The target is a bacterial cinnamoyl ester hydrolase, or possibly one domain of it.

Target sequence: MPDDVYAACCPCRDMLDLLANKWSALALGALEDGPRRFGSLRTRLEGISPKVLTVTLRKLEEHGLVTREVFAEVPLRVEYELTPLGRDACAPLAHLRTWVESNIHRFPAAA

Starting nanobody (VHH), numbered sequentially along the chain: EVQLVESGGGVVQPGGSLRLSCVASRITYSLDYMAWYRQTPGNQRDWLATIYDPSDIRYADSVKGRFTVSRDNAKNTVYLQMNSLRPEDTALYYCRDKRYGYWGQGTLVTVSS

Structure prediction before any mutation:
Amino acid sequence: MPDDVYAACCPCRDMLDLLANKWSALALGALEDGPRRFGSLRTRLEGISPKVLTVTLRKLEEHGLVTREVFAEVPLRVEYELTPLGRDACAPLAHLRTWVESNIHRFPAAA
Amino acid sequence: EVQLVESGGGVVQPGGSLRLSCVASRITYSLDYMAWYRQTPGNQRDWLATIYDPSDIRYADSVKGRFTVSRDNAKNTVYLQMNSLRPEDTALYYCRDKRYGYWGQGTLVTVSS
């Protein structure tokens, strides 16, 4: 299939949908500075529910953007970390995030 | 089989410095995704730093500004330069290969007055 995001059958659309999701984009950004446990991600992503974070991380893992590592320790330790592909995706997402932060006052106030 | 061997641990006074080494036995692989962890008695291993690639090195907040990771690909070695050491830095320090999941045996650092 050709790589054309405007074609209805393009698998690029599924990836764009994943990466454009607020929580997916924020989770990837939060992992840019290194691996994190679930609780640390919840704290960093203010307002996310545990259920939404679980679903978000599962989708990112399924698409090869994040790895989930279980350490055989007592108690059990779990870390999430960006894959090389996930790290590559962070640059364009950071640009979008920075643009929004810098320009938020230009947007009409939500009713 | 990959083997990671840490060295350079020892006893140092508060405010002192140490440089740890982690030698990887595999000559043909990149030292990308090499990490340092430490473990204090009775606690889990804590992540300290990862070198993702030569231009992308990240640190835990607890050591940022005091610890520096570097590498020498010709020697298959990753380094952890530890400055301004504190008693709470006393731990067993581990090197980890995040791509292949290997751990070293650890090297002990003791910071005591």

Every structure and binding outcome here comes from prediction, not from measurement.

## Mutant 1: Y52L

With Y52L, in CDR2, computed binding goes down sharply. The tyrosine hydrogen-bonds to the target's E81 and lies against E81 and R87. Leucine has neither the hydroxyl nor the broad ring, which may be why the mutant cannot be placed reliably on the target.

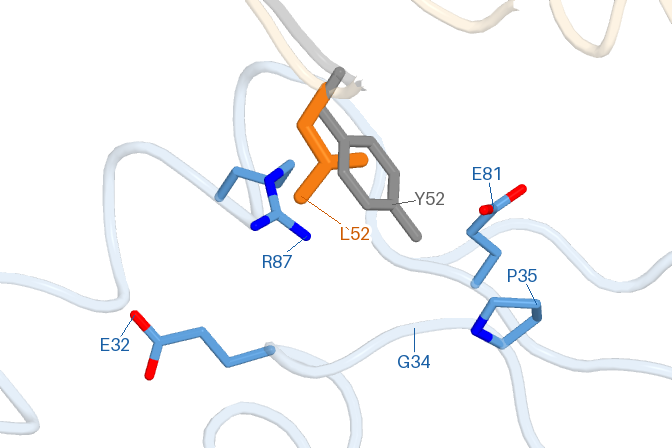
Y52L overlaid on the earlier pose near target E81 and R87, with the old side chain gray, the new one orange and target residues blue. These views use one predicted model apiece and draw its polar contacts as dashes; the discussion ignores those that don't recur across predictions.

## Mutant 2: R58T

The CDR2 change R58T is strongly disfavored by the calculation. In the starting design, R58 rests against target E32 and D33 and forms a salt bridge with D33, though it also approaches the like-charged R87. Threonine gives up that bridge, a possible reason why no dependable binding position emerges.

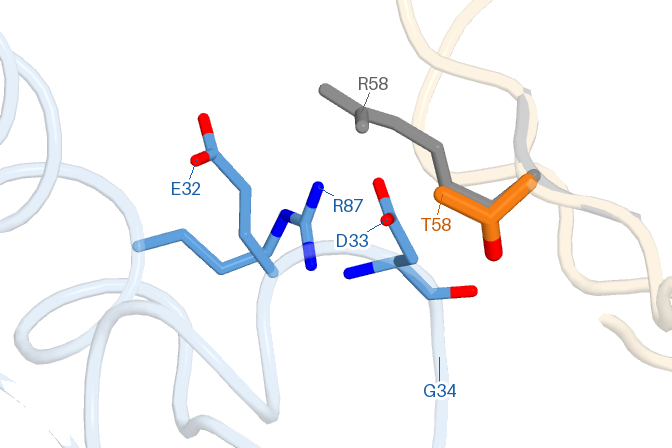
R58T overlaid on the earlier pose, with target E32, D33 and R87.

## Mutant 3: T28D

T28D, in CDR1, makes computed binding go up. Neither residue keeps steady contact with the target, so the effect appears indirect, and the contacts do not reveal its cause.

Elsewhere, the binder's T50 now touches and hydrogen-bonds to target E81, and Y52 gains contact with target L82. The binder's Y33 loses its hydrogen bond to the backbone of target T83, while Y37 lets go of target E79. This mutant becomes the working design.

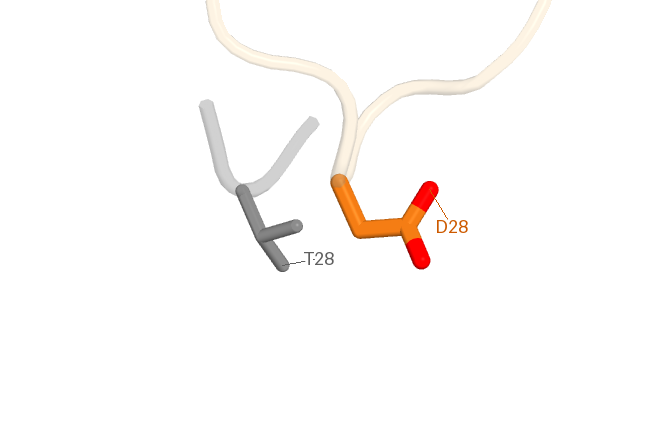
T28D with the old binder overlaid on the new pose, where no target residue is near enough to draw.

## Mutant 4: Y33K

Computed binding falls steeply with Y33K, in CDR1. In the working design, the tyrosine lies across target T67, T83 and P84, hydrogen-bonding to T67 and the backbone of L82. A flexible, charged lysine is probably a poor substitute on this uncharged patch, and the modelled complex becomes uncertain.

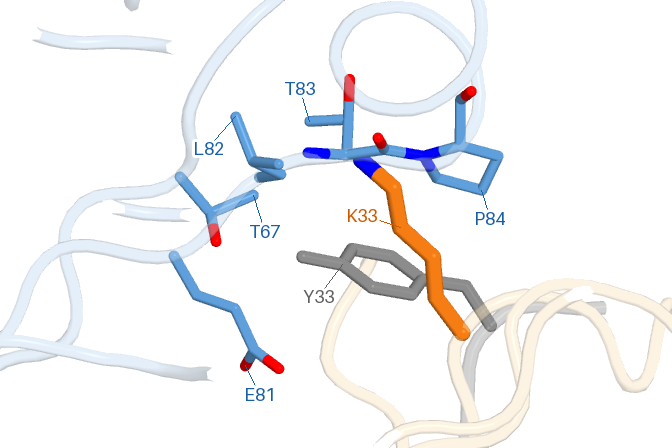
Y33K overlaid on the earlier pose, with target T67, L82, T83 and P84.

## Mutant 5: R96Y

The calculation heavily disfavors R96Y, in CDR3. Arginine reaches E69, on a target strand, and forms a salt bridge with it. Neutral tyrosine cannot supply that charge pairing, which plausibly explains why the mutant has no reliable placement.

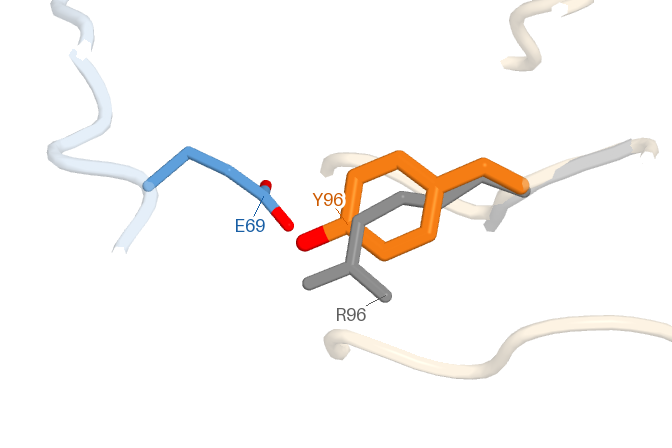
R96Y overlaid on the earlier pose beside target E69.

## Mutant 6: R58Y

R58Y sends computed binding far down. Since T28D, the binder's R58 sits against target R87, positive beside positive. Tyrosine would remove that repulsion, yet no convincing complex results. Neutrality alone is evidently not enough, and the ring may be awkward to accommodate.

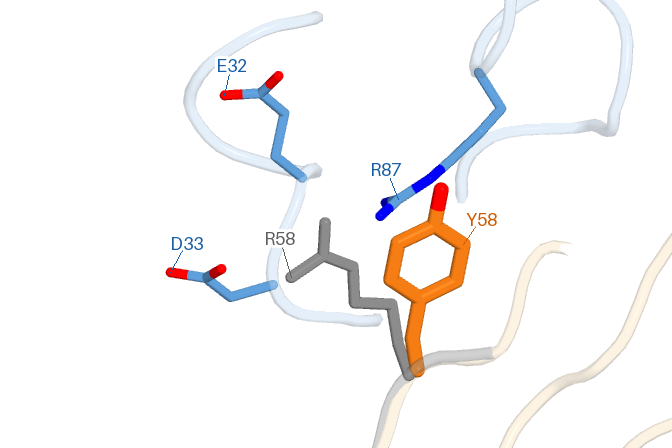
R58Y overlaid on the earlier pose among target E32, D33 and R87.

## Mutant 7: K98R

For K98R, in CDR3, computed binding drops by a wide margin. Lysine forms salt bridges with target E69 and E81. Arginine keeps the charge but leaves the binding position in doubt, suggesting that lysine's compact tip suits these glutamates better than a broad, flat guanidinium group.

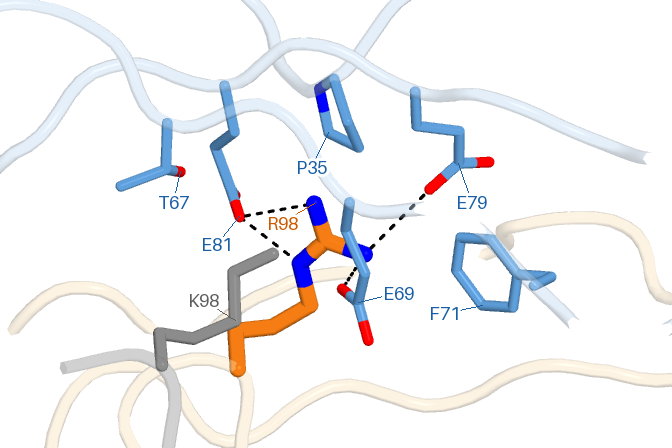
K98R with target E69, E79 and E81.

## Mutant 8: T50I

T50I, in CDR2, is strongly disfavored by the calculation. Threonine nestles against target E81 and hydrogen-bonds to it, whereas isoleucine only grazes it. The binder's Y33 also loses its hydrogen bond to the backbone of target L82. Replacing a hydroxyl with hydrocarbon beside a carboxylate likely costs both a polar partner and a close fit.

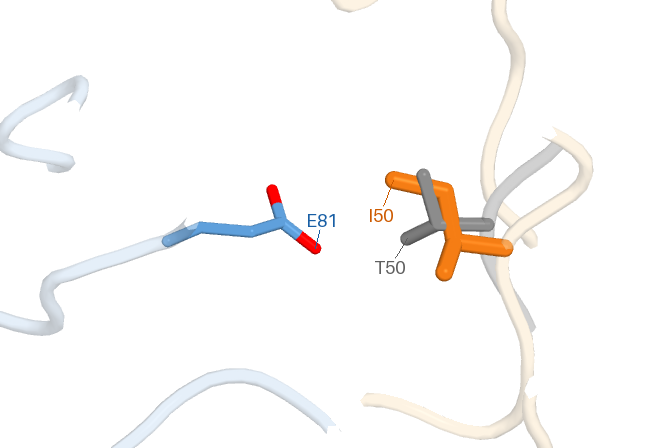
T50I beside target E81.

## Mutant 9: Y52V

Computed binding goes down greatly with Y52V. In the working design, Y52 spans target L82, T83, P84 and R87 while hydrogen-bonding to E81. Valine is presumably too short to cover this surface and has no hydroxyl. As with leucine, the complex is poorly defined.

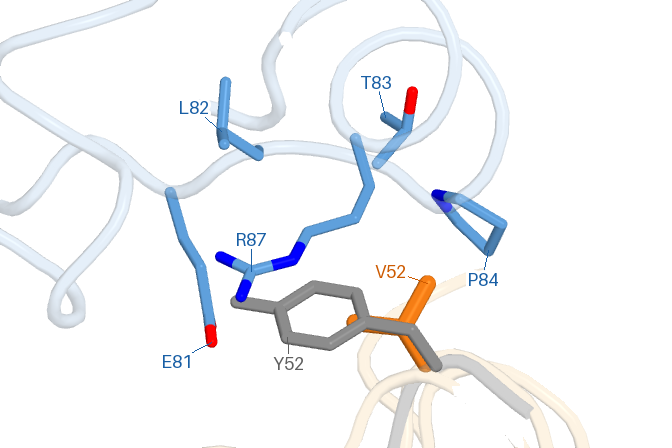
Y52V overlaid on the earlier pose, with target E81 through P84 and R87.

## Mutant 10: Y52R

Y52R also brings a large fall in computed binding. Arginine is long and can donate hydrogen bonds, but it lacks the ring that lies along target L82 through P84 and would put positive charge near R87. Either could explain why the model finds no trustworthy arrangement.

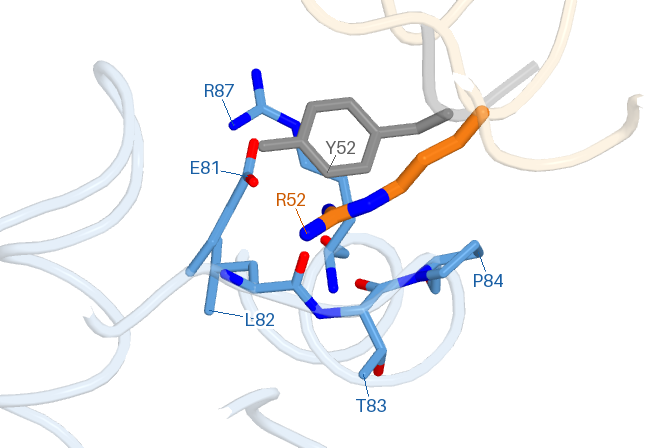
Y52R overlaid on the earlier pose near target E81, P84 and R87.

## Mutant 11: T50Y

The calculation weighs heavily against T50Y, and the mutant cannot be positioned with confidence. Tyrosine retains a hydroxyl, but holds it much farther from the backbone. Together with T50I, this suggests that the contact with target E81 needs a side chain both small and polar.

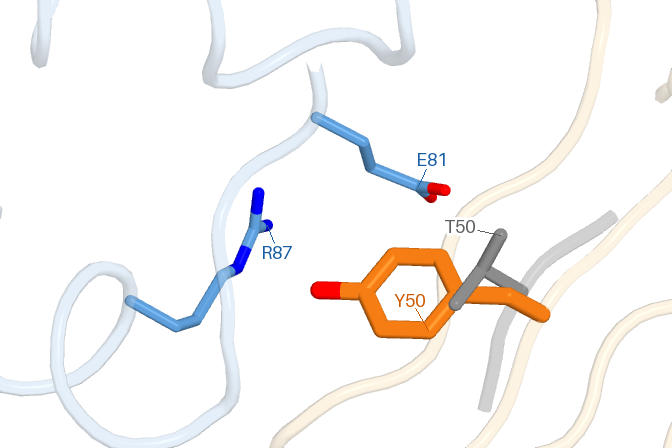
T50Y overlaid on the earlier pose, with target E81 and R87.

## Mutant 12: Y33H

With Y33H, computed binding declines sharply and the placement becomes unreliable. Histidine is aromatic but shorter, so it probably cannot cover target T83 and P84 while reaching T67 and the L82 backbone. Like the lysine result, this points to a need for tyrosine's particular shape and hydroxyl.

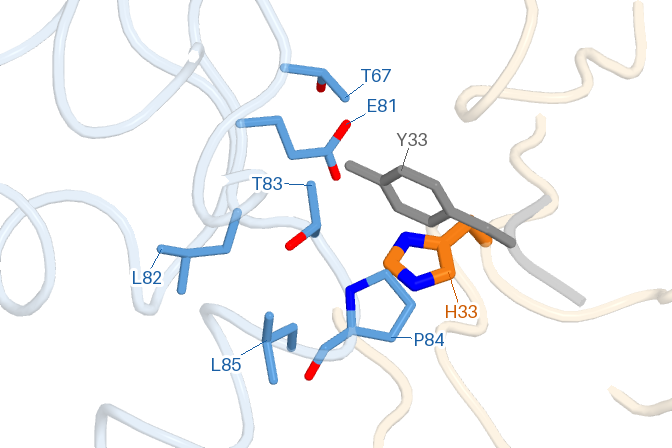
Y33H overlaid on the earlier pose, with target T67, L82, T83 and P84.

## Mutant 13: D56S

D56S, in CDR2, leaves computed binding essentially unchanged. Aspartate forms a salt bridge with target R87, while serine makes only marginal contact. The bridge seems to contribute little overall, perhaps because water competes for the charges. The working design keeps D56.

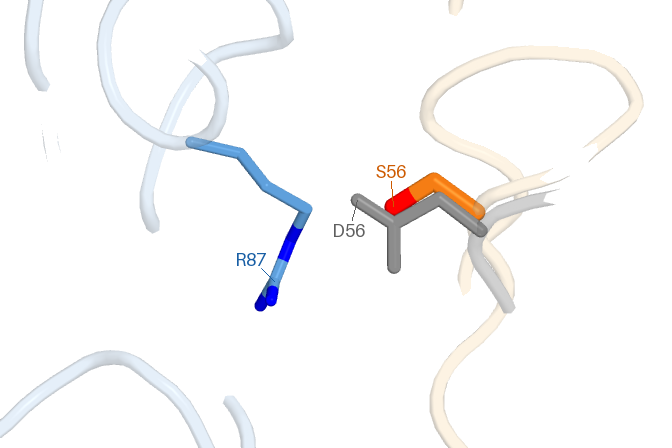
D56S beside target R87.

## Mutant 14: R58V

R58V is favored by the calculation. The arginine that pressed against target R87 gives way to a valine touching D33, in a target loop. Relief of charge repulsion by a side chain more compact than tyrosine is a plausible explanation.

Threonine is similar in size and was disfavored, but it is more polar and was tried before T28D, when R58 still paired with D33. Chemistry and context cannot be separated here. The working design now carries T28D/R58V.

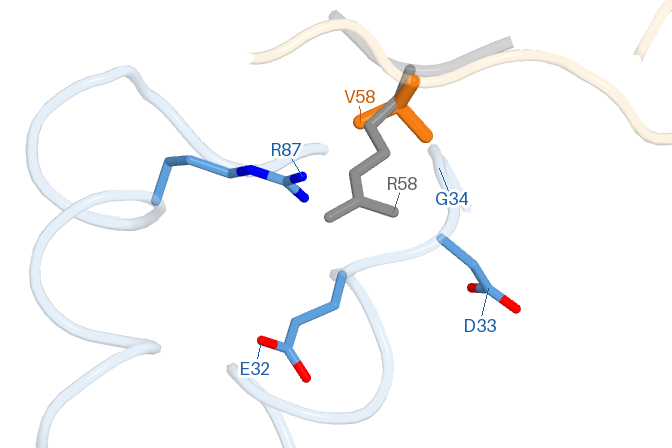
R58V among target E32, D33, G34 and R87.

## Mutant 15: Y52R

Repeating Y52R on the new working design again takes computed binding far down, with no credible placement. Y52 now hydrogen-bonds to the backbone of target L82 instead of E81, and still covers L82, T83, P84 and R87. Removing the positive charge at binder position 58 does not make arginine acceptable here, consistent with a need for the tyrosine ring.

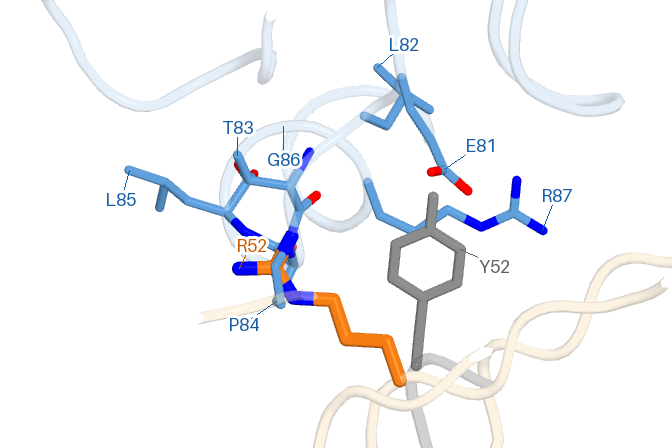
Y52R overlaid on the earlier pose along target E81 through R87.

## Mutant 16: R96I

R96I is disfavored by a large margin in the calculation. Isoleucine cannot replace arginine's salt bridge to target E69, and the complex is left unresolved. Both aromatic and aliphatic replacements fare badly, so the lost charge is the likeliest shared cause.

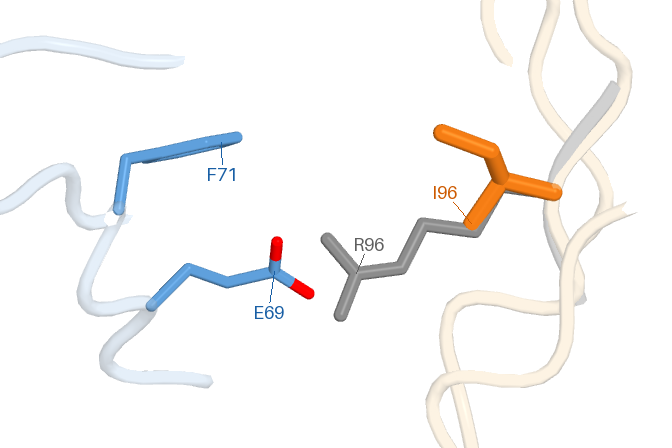
R96I overlaid on the earlier pose, with target E69 and F71.

## What the target wants

The best design overall is T28D/R58V. Its predicted binding is far better than that of the starting nanobody, although the modelled interface is only moderately confident.

Final sequence: EVQLVESGGGVVQPGGSLRLSCVASRIDYSLDYMAWYRQTPGNQRDWLATIYDPSDIVYADSVKGRFTVSRDNAKNTVYLQMNSLRPEDTALYYCRDKRYGYWGQGTLVTVSS

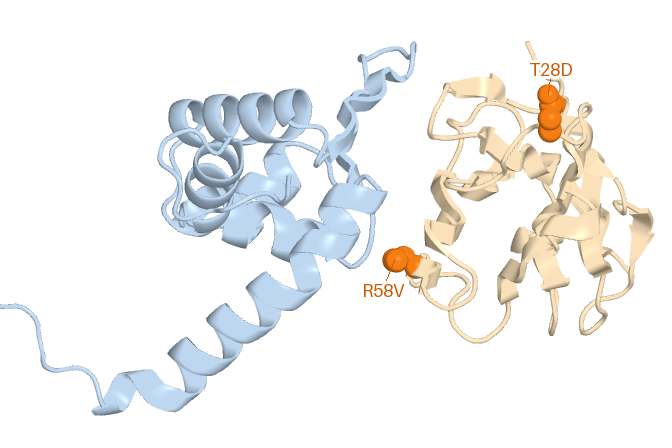
The whole final complex, with the target pale blue, the binder pale orange and the side chains that differ from the start as orange spheres.

The predictions favor tyrosines at binder positions 33 and 52, covering the target around T83 and P84 and hydrogen-bonding to the L82 backbone. The target's acidic strand residues call for arginine at 96, facing E69, lysine at 98, pairing with E69 and E81, and a small hydroxyl-bearing side chain at 50, meeting E81.

Framework residues complete the modelled interface, though none was varied. The binder's Y37 and W103 contact target F71, W47 lies against G34 and P35, and Q44 and the R45 backbone hydrogen-bond to R77.

Aspartate at binder position 28 is favored without steady target contact, and in its presence compact, nonpolar valine is preferred at 58. Position 56 tolerates aspartate or serine. The predictions argue against replacing either interface tyrosine at 33 or 52, enlarging 50, neutralizing 96, exchanging even lysine for arginine at 98, or putting a bulky or positive side chain at 58 beside the target's R87.